The target was a retrotransposon Copia-like N-terminal domain-containing protein.

Target sequence (residues cited without a prefix): MAGSSSSASGIASMLTHPVSEKLAKNNHATWKAQVVATMRGARLEGYLTGKATAPAAELDGKDGDKGVKVVNPAYDDWLASDQQVLSFLLASVSKEVLTQIATKTTAVDAWRTIETMFSSQKRARAVNTRLALSTTHKGI

Starting antibody Fv (heavy chain H:, light chain L:, each numbered sequentially): VH: EVQLLESGGGLVQPGGSLRLSCAASGFSFSILYTGWVRQAPGKGLEWVSSIIGSGGFTYYADSVKGRFTISRDNSKNTLYLQMNSLRAEDTAVYYCAKVDPRRGSLAFAYWGQGTLVTVSS VL: DIQMTQSPSSLSASVGDRVTITCRASQYIDDDLNWYQQKPGKAPKLLIYSADTLQSGVPSRFSGSGSGTDFTLTISSLQPEDFATYYCQQNAIFPITFGQGTKVEIK

Predicted complex (target, then binder):
């Protein structure tokens, strides 16, 4: 991990302060306020909004090595930060919400999935149906 | 270019064990999002197991839960599948498959050539 | 678990034909649907991800459409190298599941 280890002190502090309640169907606004405040404090909100875009994974080599691709250290830094934000999101949701976002591989896609689940009256109805299906008791 | 190379397949008796390995190479990716997909002779594709994320969360198909264990060694860039209590229905070609996390989804963009596991007496 | 049902199970078509393969999910999966091509004796190859996004290096005659539960893979002008089996796969929720496959034969 090139060049990012000393800049991670704010992230480590933020990882010790989880949300007060895990995201469930009735607490989205309170949960969101805490997550956004945490991400702003760590300067990581761009990973939720998508403004922290992934840089190229490889760069062209130096003049003497024409055509040779080299690893871009900025990509590794981006991936490390994105995956920390994603890990925070996954730890901050109830089991029922987790089953809906476990397959998302970036913080922005997990975030957008959550926001789609909890937005508008039509989408609130869809979220309630999905959560009800995931918690439905066995039966006839 | 990302390349995946499986090894460890072979013939084994029912109740036996095998350990499959998948060596990954490439400069752009880690093995954070990898899995095993199998294909019985003449049959379709069946997802077996995945290990995802920096936390190493593991998921298994119901048909292999409790018998198979997925793991990885990030320092060797290698994925493993420990297969115990093997049954005849586990006979298949086992593919190692990898996701590019930047796509936001579990689409298997990279595949190895497969390694054959045969479980018979 | 989400079951993925492909139709048809097999088809025969001539070079130049438009070929359509469908995939139905047993539950709503938004656009979390991928398509793969597999030739005999070879590993699968990703064609389409997120229902309609073409993977790099895949010919433009392949396209995907649909959302929710009903999805379609289309080959606009079938070529001899398109003889293969095609699979859909959902990644909305674990366990990951594939359709049973569609074998495309060239007349």
């Amino acid at each position: 991990m090139a060049g990012s280890s000393s800049s991670a002190s704010g992230i480590a502090s933020m990882l010790t302060h989880p949300v007060s309640e895990k995201l469930a169907k009735n607490n989205h606004a309170t949960w969101k306020a805490q997550v956004v405040a945490t991400m702003r404090g760590a300067r990581l909100e761009g990973y939720l909004t998508g403004k922290a875009t992934a840089p190229a994974a490889e760069l062209d080599g130096k003049d003497g090595d024409k055509g040779v691709k080299v690893v871009n250290p900025a990509y590794d830094d981006w991936l490390a930060s994105d995956q920390q934000v994603l890990s925070f999101l996954l730890a901050s949701v109830s089991k029922e919400v987790l089953t809906q976002i476990a397959t998302k591989t970036t913080a922005v896609d997990a975030w957008r999935t959550i926001e789609t689940m909890f937005s508008s009256q039509k989408r609130a109805r869809a979220v309630n149906t999905r959560l009800a299906l995931s918690t439905t008791h066995k039966g006839i | 270019e990302v390349q995946l190379l499986e090894s460890g397949g072979g013939l084994v008796q029912p109740g036996g064990s095998l350990r499959l390995s998948c060596a990954a190479s490439g400069f752009s990716f880690s093995i954070l999002y990898t899995g095993w997909v199998r294909q019985a002779p003449g049959k379709g594709l069946e997802w077996v197991s995945s290990i995802i994320g920096s936390g190493g969360f593991t998921y298994y198909a119901d048909s292999v839960k409790g018998r198979f264990t997925i793991s990885r060694d990030n320092s060797k860039n290698t994925l493993y599948l420990q297969m115990n209590s093997l049954r005849a229905e586990d006979t298949a070609v086992y593919y190692c498959a990898k996701v590019d996390p930047r796509r936001g989804s579990l689409a298997f963009a990279y595949w190895g050539q497969g390694t054959l596991v045969t479980v018979s007496s | 678990d989400i079951q993925m049902t492909q139709s048809p199970s097999s088809l025969s078509a001539s070079v130049g034909d438009r070929v359509t393969i469908t995939c139905r999910a047993s539950q709503y999966i938004d656009d979390d649907l991928n398509w793969y091509q597999q030739k005999p004796g070879k590993a699968p190859k990703l064609l389409i991800y997120s229902a309609d996004t073409l993977q790099s290096g895949v010919p433009s005659r392949f396209s995907g459409s649909g959302s929710g539960t009903d999805f379609t893979l289309t080959i606009s002008s079938l070529q001899p190298e398109d003889f293969a089996t095609y699979y859909c796969q959902q990644n909305a929720i674990f366990p990951i599941t594939f359709g049973q496959g569609t074998k495309v034969e060239i007349k």

All structures and binding outcomes came from predictions of the interface, and none was measured.

## Variant 1

H:R102G with H:G104D, both in CDR-H3, ranked lower than the starting design, which remained the reference. H:R102 had packed against Y75, which glycine only grazed. H:D104 lost the backbone hydrogen bond to T105 and sat close to the like-charged D109. Another backbone bond to T105 passed from H:P101 to H:R103. Lost packing and charge repulsion were both plausible causes.

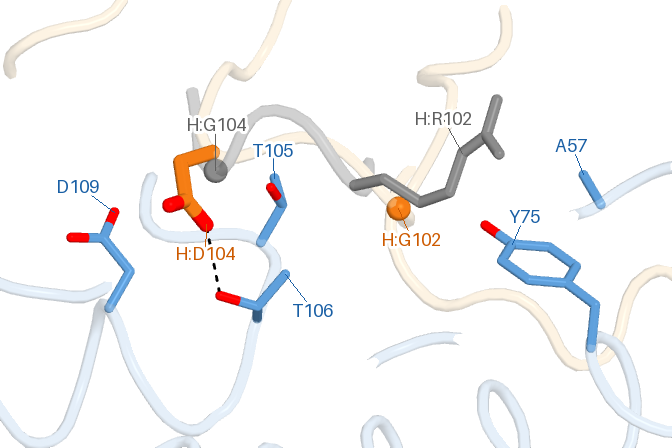
H:G104D and H:R102G, with old side chains in gray, new ones in orange and target residues, including Y75, T105 and D109, in blue. In every panel, a dashed line is a polar contact in that particular model; only those that persist from model to model count as bonds in the text.

## Variant 2

H:V99I in CDR-H3 reduced predicted binding. Valine had made no stable target contact, whereas isoleucine rested against T105, and H:F29 gained packing with D76. The added contacts did not explain the decline.

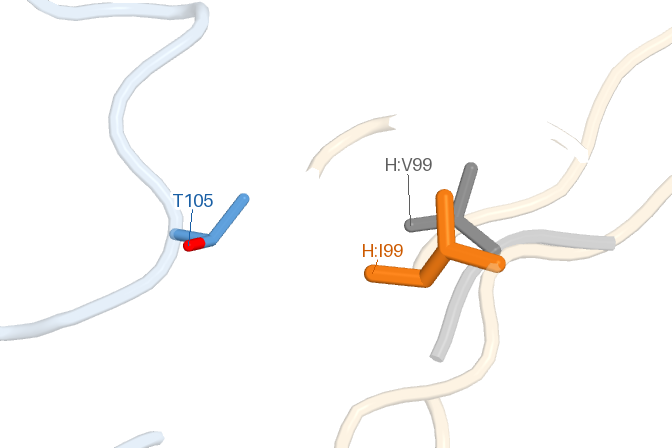
H:V99I beside T105, with the old binder laid onto the new pose.

## Variant 3

The predicted effect of L:F94Y in CDR-L3 was negative. Both rings packed against A102 and T103. The added hydroxyl may have been costly to bury without a hydrogen-bond partner, although the contacts showed no difference.

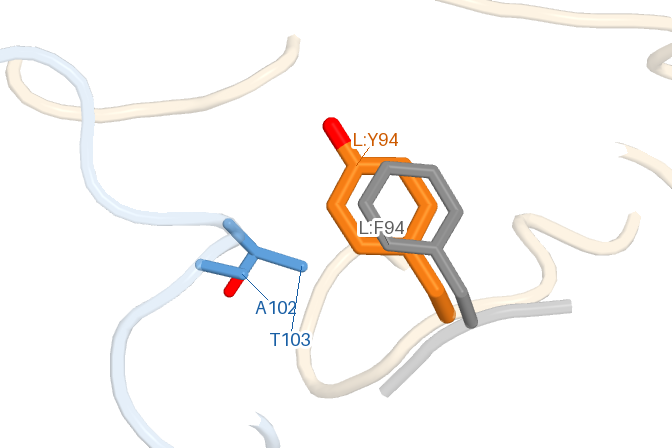
L:F94Y beside A102 and T103.

## Variant 4

With H:Y59R in CDR-H2, predicted affinity was lower. Tyrosine had lain against A102, which arginine hardly reached. A flat ring probably covered the alanine methyl group better than a flexible, charged chain did.

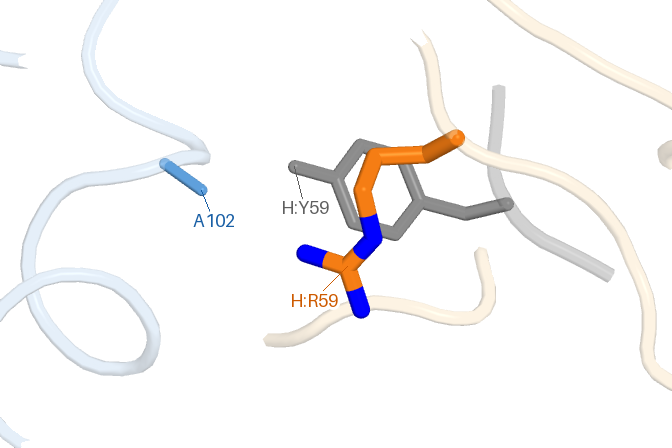
H:Y59R beside A102.

## Variant 5

L:Y28G in CDR-L1 left predicted binding essentially unchanged and was not kept. Neither residue engaged the target consistently, suggesting that this ring was dispensable. Elsewhere, H:F27 gained packing with E58.

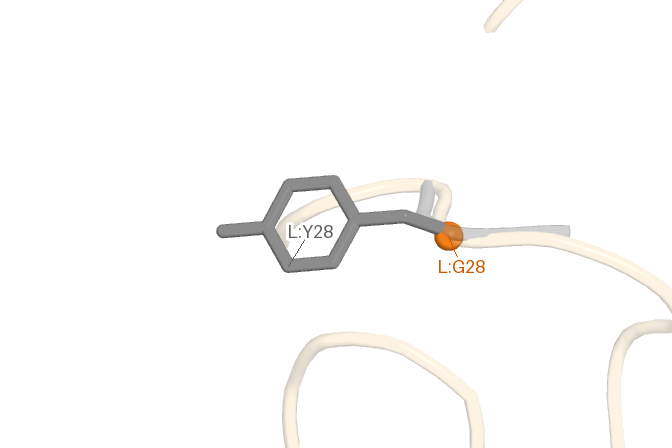
L:Y28G, with the old binder laid onto the new pose and no target residue near enough to draw.

## Variant 6

Pairing H:F27H in CDR-H1 with L:F94Y lowered predicted affinity. H:F27 had packed against V71 in a target strand, while the more polar histidine only brushed V71 and E58. L:Y94 stayed against A102 and T103, and H:G55 gained a backbone hydrogen bond to S87. Since L:F94Y had ranked lower alone, the histidine's share was uncertain.

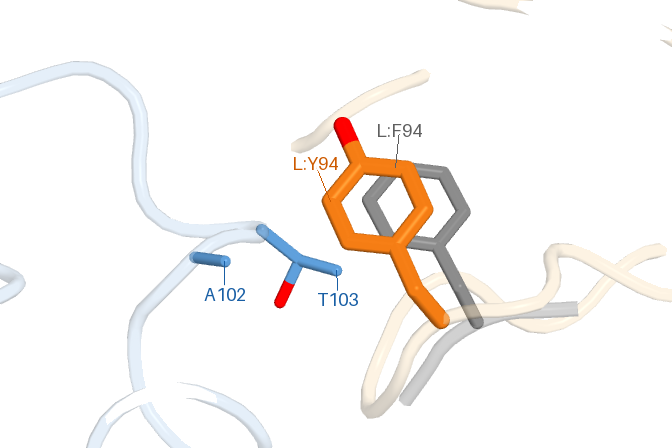
L:F94Y in the double mutant, beside A102 and T103.

## Variant 7

H:F27M with the CDR-L3 mutation L:I96T ranked lower. Methionine kept little of the phenylalanine's packing against V71, and threonine lost the isoleucine's faint contact with T103. The backbone bond from H:G104 to T105 also disappeared. Either mutation could have loosened the fit.

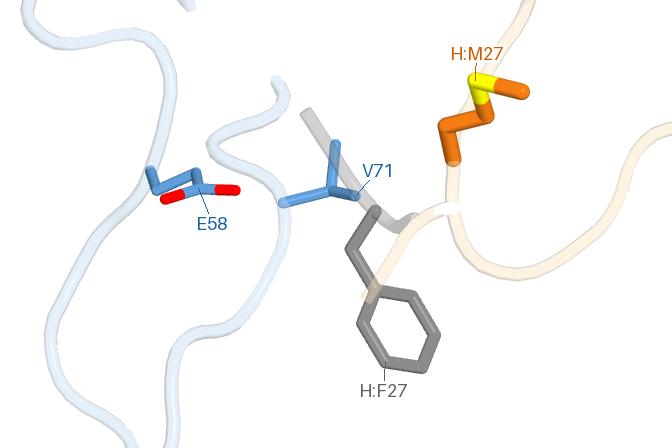
H:F27M near E58 and V71.

## Variant 8

H:I31L in CDR-H1 with H:F57Y in CDR-H2 improved predicted binding, and this variant became the reference. Neither residue at H:31 held a lasting target contact, and tyrosine at H:57 packed against the helical L90 as phenylalanine had. The contacts did not reveal why the pair helped or which mutation mattered.

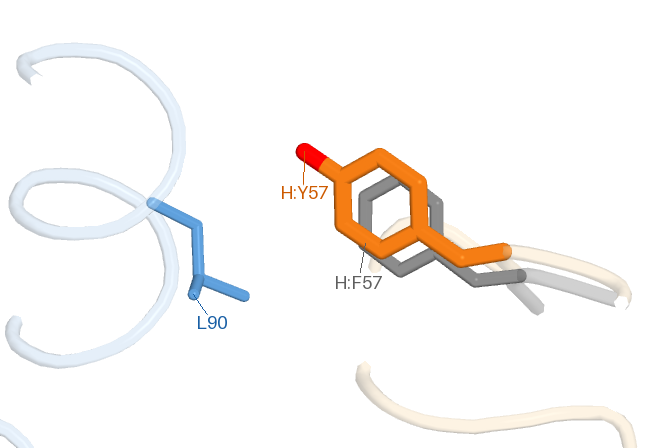
H:F57Y beside L90.

## Variant 9

H:S28R in CDR-H1 with H:L106P in CDR-H3 ranked lower than the new reference. Serine had skimmed A57, V71 and Y75, and arginine made equally faint contact with D76, D77 and A80. Leucine had packed against T103 and T105, but proline only grazed T105.

The pose shifted, parting H:Y33 from Q83 and breaking the H:P101 backbone bond to T105. H:S54 gained a hydrogen bond to S87, while H:Y59 packed against A102 and H:V99 against T105. Proline may have distorted the loop, but it was not tested alone.

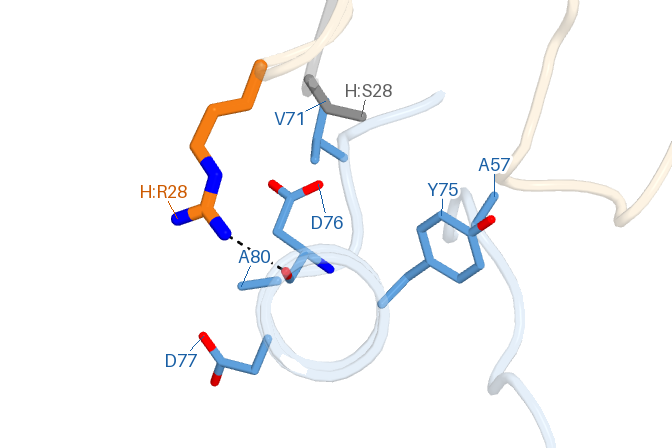
H:S28R near A57, V71, Y75, D76, D77 and A80.

## Variant 10

L:F94Y, now on the updated reference, gave much lower predicted affinity. The ring again stayed against A102 and T103, but H:G104 lost its backbone hydrogen bonding with T105. As the mutation was unfavorable in both backgrounds, this patch seemed to prefer a fully nonpolar ring.

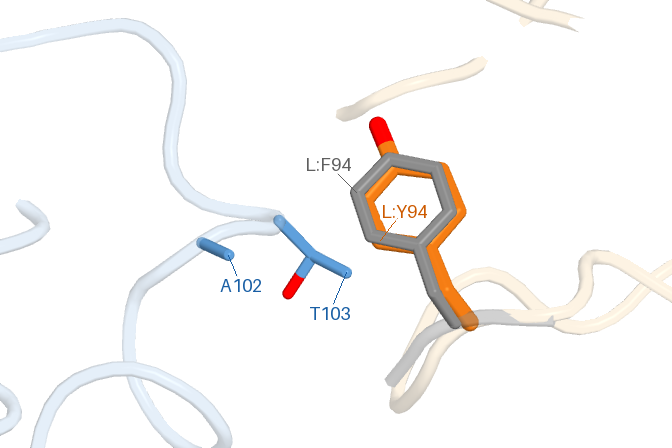
L:F94Y with A102 and T103.

## Variant 11

After H:S28T, predicted binding was about the same, and serine was retained. Threonine gave up the marginal contacts with A57, V71 and Y75, while H:F29 settled against D76. Those marginal contacts apparently contributed little.

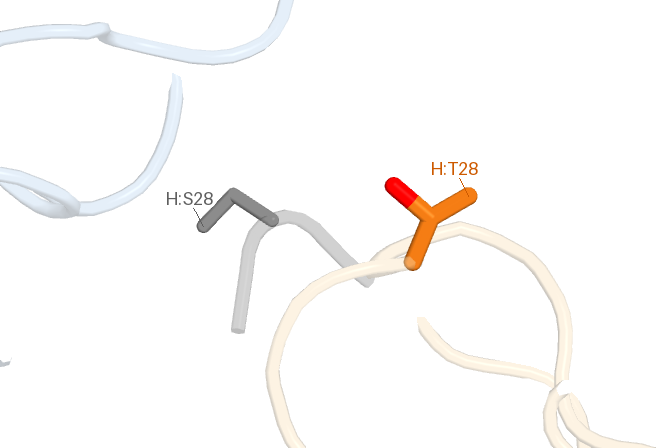
H:S28T, with the old binder laid onto the new pose and no target residue within drawing range.

## Variant 12

L:D32L in CDR-L1 had a negative predicted effect. Aspartate had formed a salt bridge with K104, whereas leucine scarcely met the lysine and could not balance its charge. That loss probably outweighed the packing H:Y59 gained with A102.

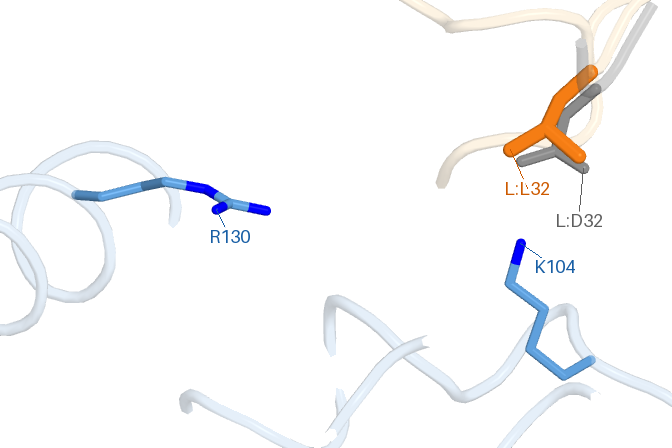
L:D32L near K104 and R130.

## Variant 13

L:I29E in CDR-L1 ranked about level with the reference and was not carried forward. Neither side chain had a persistent target contact, which may explain why the new charge was tolerated.

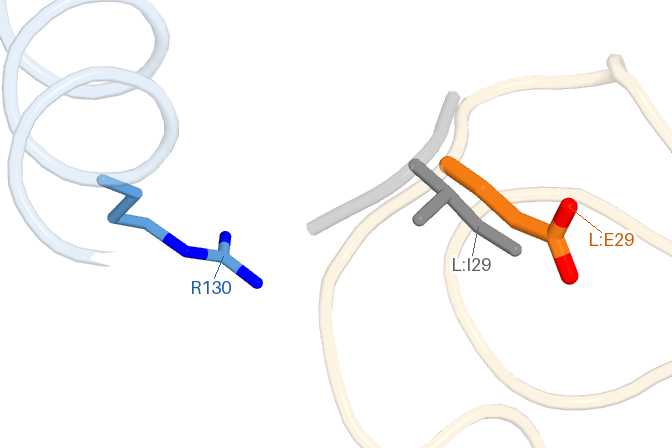
L:I29E with R130.

## Variant 14

With H:L32Y in CDR-H1, predicted affinity was higher, and the variant became the reference. Leucine had packed against L79 and Q83, while tyrosine kept only L79. The pose shifted so that H:S28 hydrogen-bonded to D76 and H:L31 lay against D76 and L79.

H:Y33 lost its hydrogen bond and packing with Q83, and H:G104 lost its backbone bond to T105. The benefit probably came from seating more of CDR-H1 along the target helix.

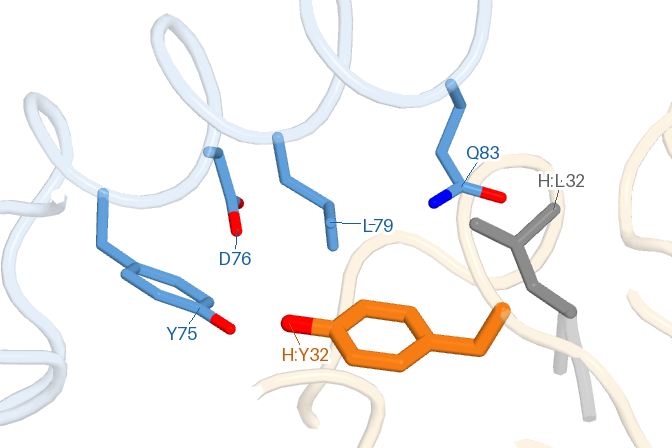
H:L32Y near Y75, D76, L79 and Q83.

## Variant 15

H:S54D in CDR-H2 with H:S105G in CDR-H3 had a roughly neutral predicted effect, so the reference stood. Aspartate brushed S87, where serine had made no stable contact. Glycine replaced packing against T103 and K104 with glancing contacts.

Backbone bonds formed from H:G104 to D109 and from H:L106 to T103, while H:P101 lost its bond to T105 and H:L106 its packing with T103. Gains and losses may have cancelled.

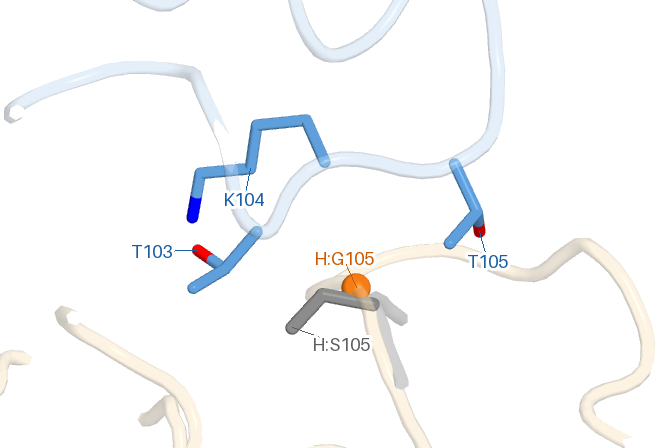
H:S105G beside T103, K104 and T105.

## Variant 16

L:A92D in CDR-L3 left predicted binding effectively unchanged and was not adopted. Both residues made a backbone hydrogen bond to T103, an interaction that need not depend on the side chain.

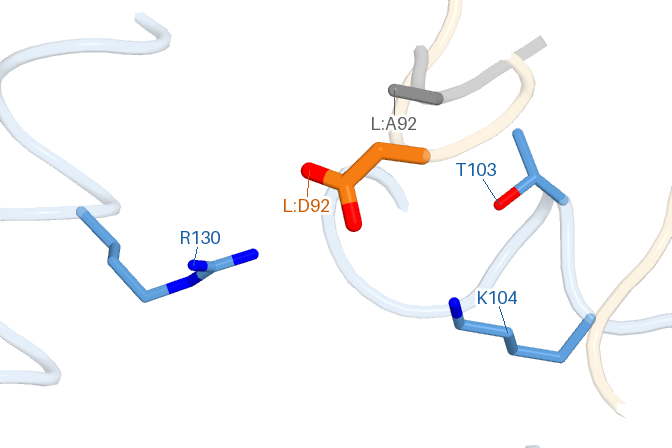
L:A92D near T103, K104 and R130.

## Variant 17

H:Y32M with the CDR-H3 mutation H:P101I sharply reduced predicted binding. Methionine packed against Q83 as well as L79. Isoleucine kept the proline's contact with L79 but lost its packing and backbone bond with T105.

In the shifted pose, H:L31 left D76, L79 and A80, although H:F29 reached L79 and H:Y33 regained Q83. Losing the hold of both H:L31 and H:P101 was a likely cause, but the two mutations could not be separated.

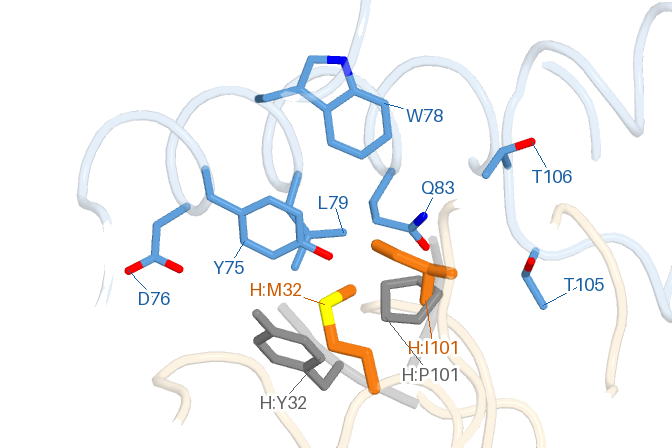
H:P101I and H:Y32M near D76, L79, Q83 and T105.

## Final design

Variant 14 was the best overall. It carried H:I31L, H:L32Y and H:F57Y, ranked far higher than the start and had a confidently predicted interface.

Final sequence: VH: EVQLLESGGGLVQPGGSLRLSCAASGFSFSLYYTGWVRQAPGKGLEWVSSIIGSGGYTYYADSVKGRFTISRDNSKNTLYLQMNSLRAEDTAVYYCAKVDPRRGSLAFAYWGQGTLVTVSS VL: DIQMTQSPSSLSASVGDRVTITCRASQYIDDDLNWYQQKPGKAPKLLIYSADTLQSGVPSRFSGSGSGTDFTLTISSLQPEDFATYYCQQNAIFPITFGQGTKVEIK

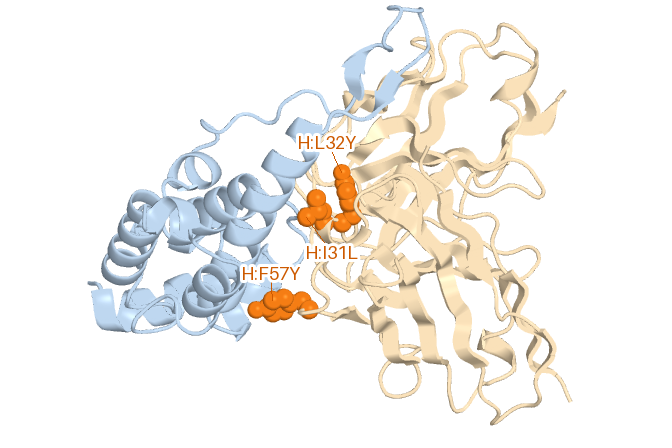
The whole final complex, with the target in pale blue, the binder in pale orange and side chains that differ from the start as orange spheres.

## What the predictions favored

The predictions favored a binder that held both the target's A102–T105 loop and its helical surface. At the loop, this meant aromatic rings at H:Y59 and L:F94 against A102, and an acidic L:D32 opposite K104. H:Y33, H:P101 and H:L106 packed around T105, and the small H:S105 lay against T103 and K104. Backbone hydrogen bonds tied L:N91 and L:A92 to T103, and H:P101 to T105.

On the helical surface, the favored design covered L79 with the nonpolar H:L31 and H:P101 and the aromatic H:Y32. The small, polar H:S28 bonded to D76, the long H:R102 lay against A57 and Y75, and the H:Y57 ring met L90 and L98. The hydrogen bond to Q83 appeared expendable.

The predictions disfavored tyrosine at L:94, arginine at H:59, isoleucine at H:99 and loss of the acid at L:32. Paired mutations gave less certain warnings against an acid near D109 and against replacing H:F27, H:P101, H:R102 or H:L106. The mutations at L:28, L:29 and L:92 made little difference, and added contacts alone did not ensure higher predicted affinity.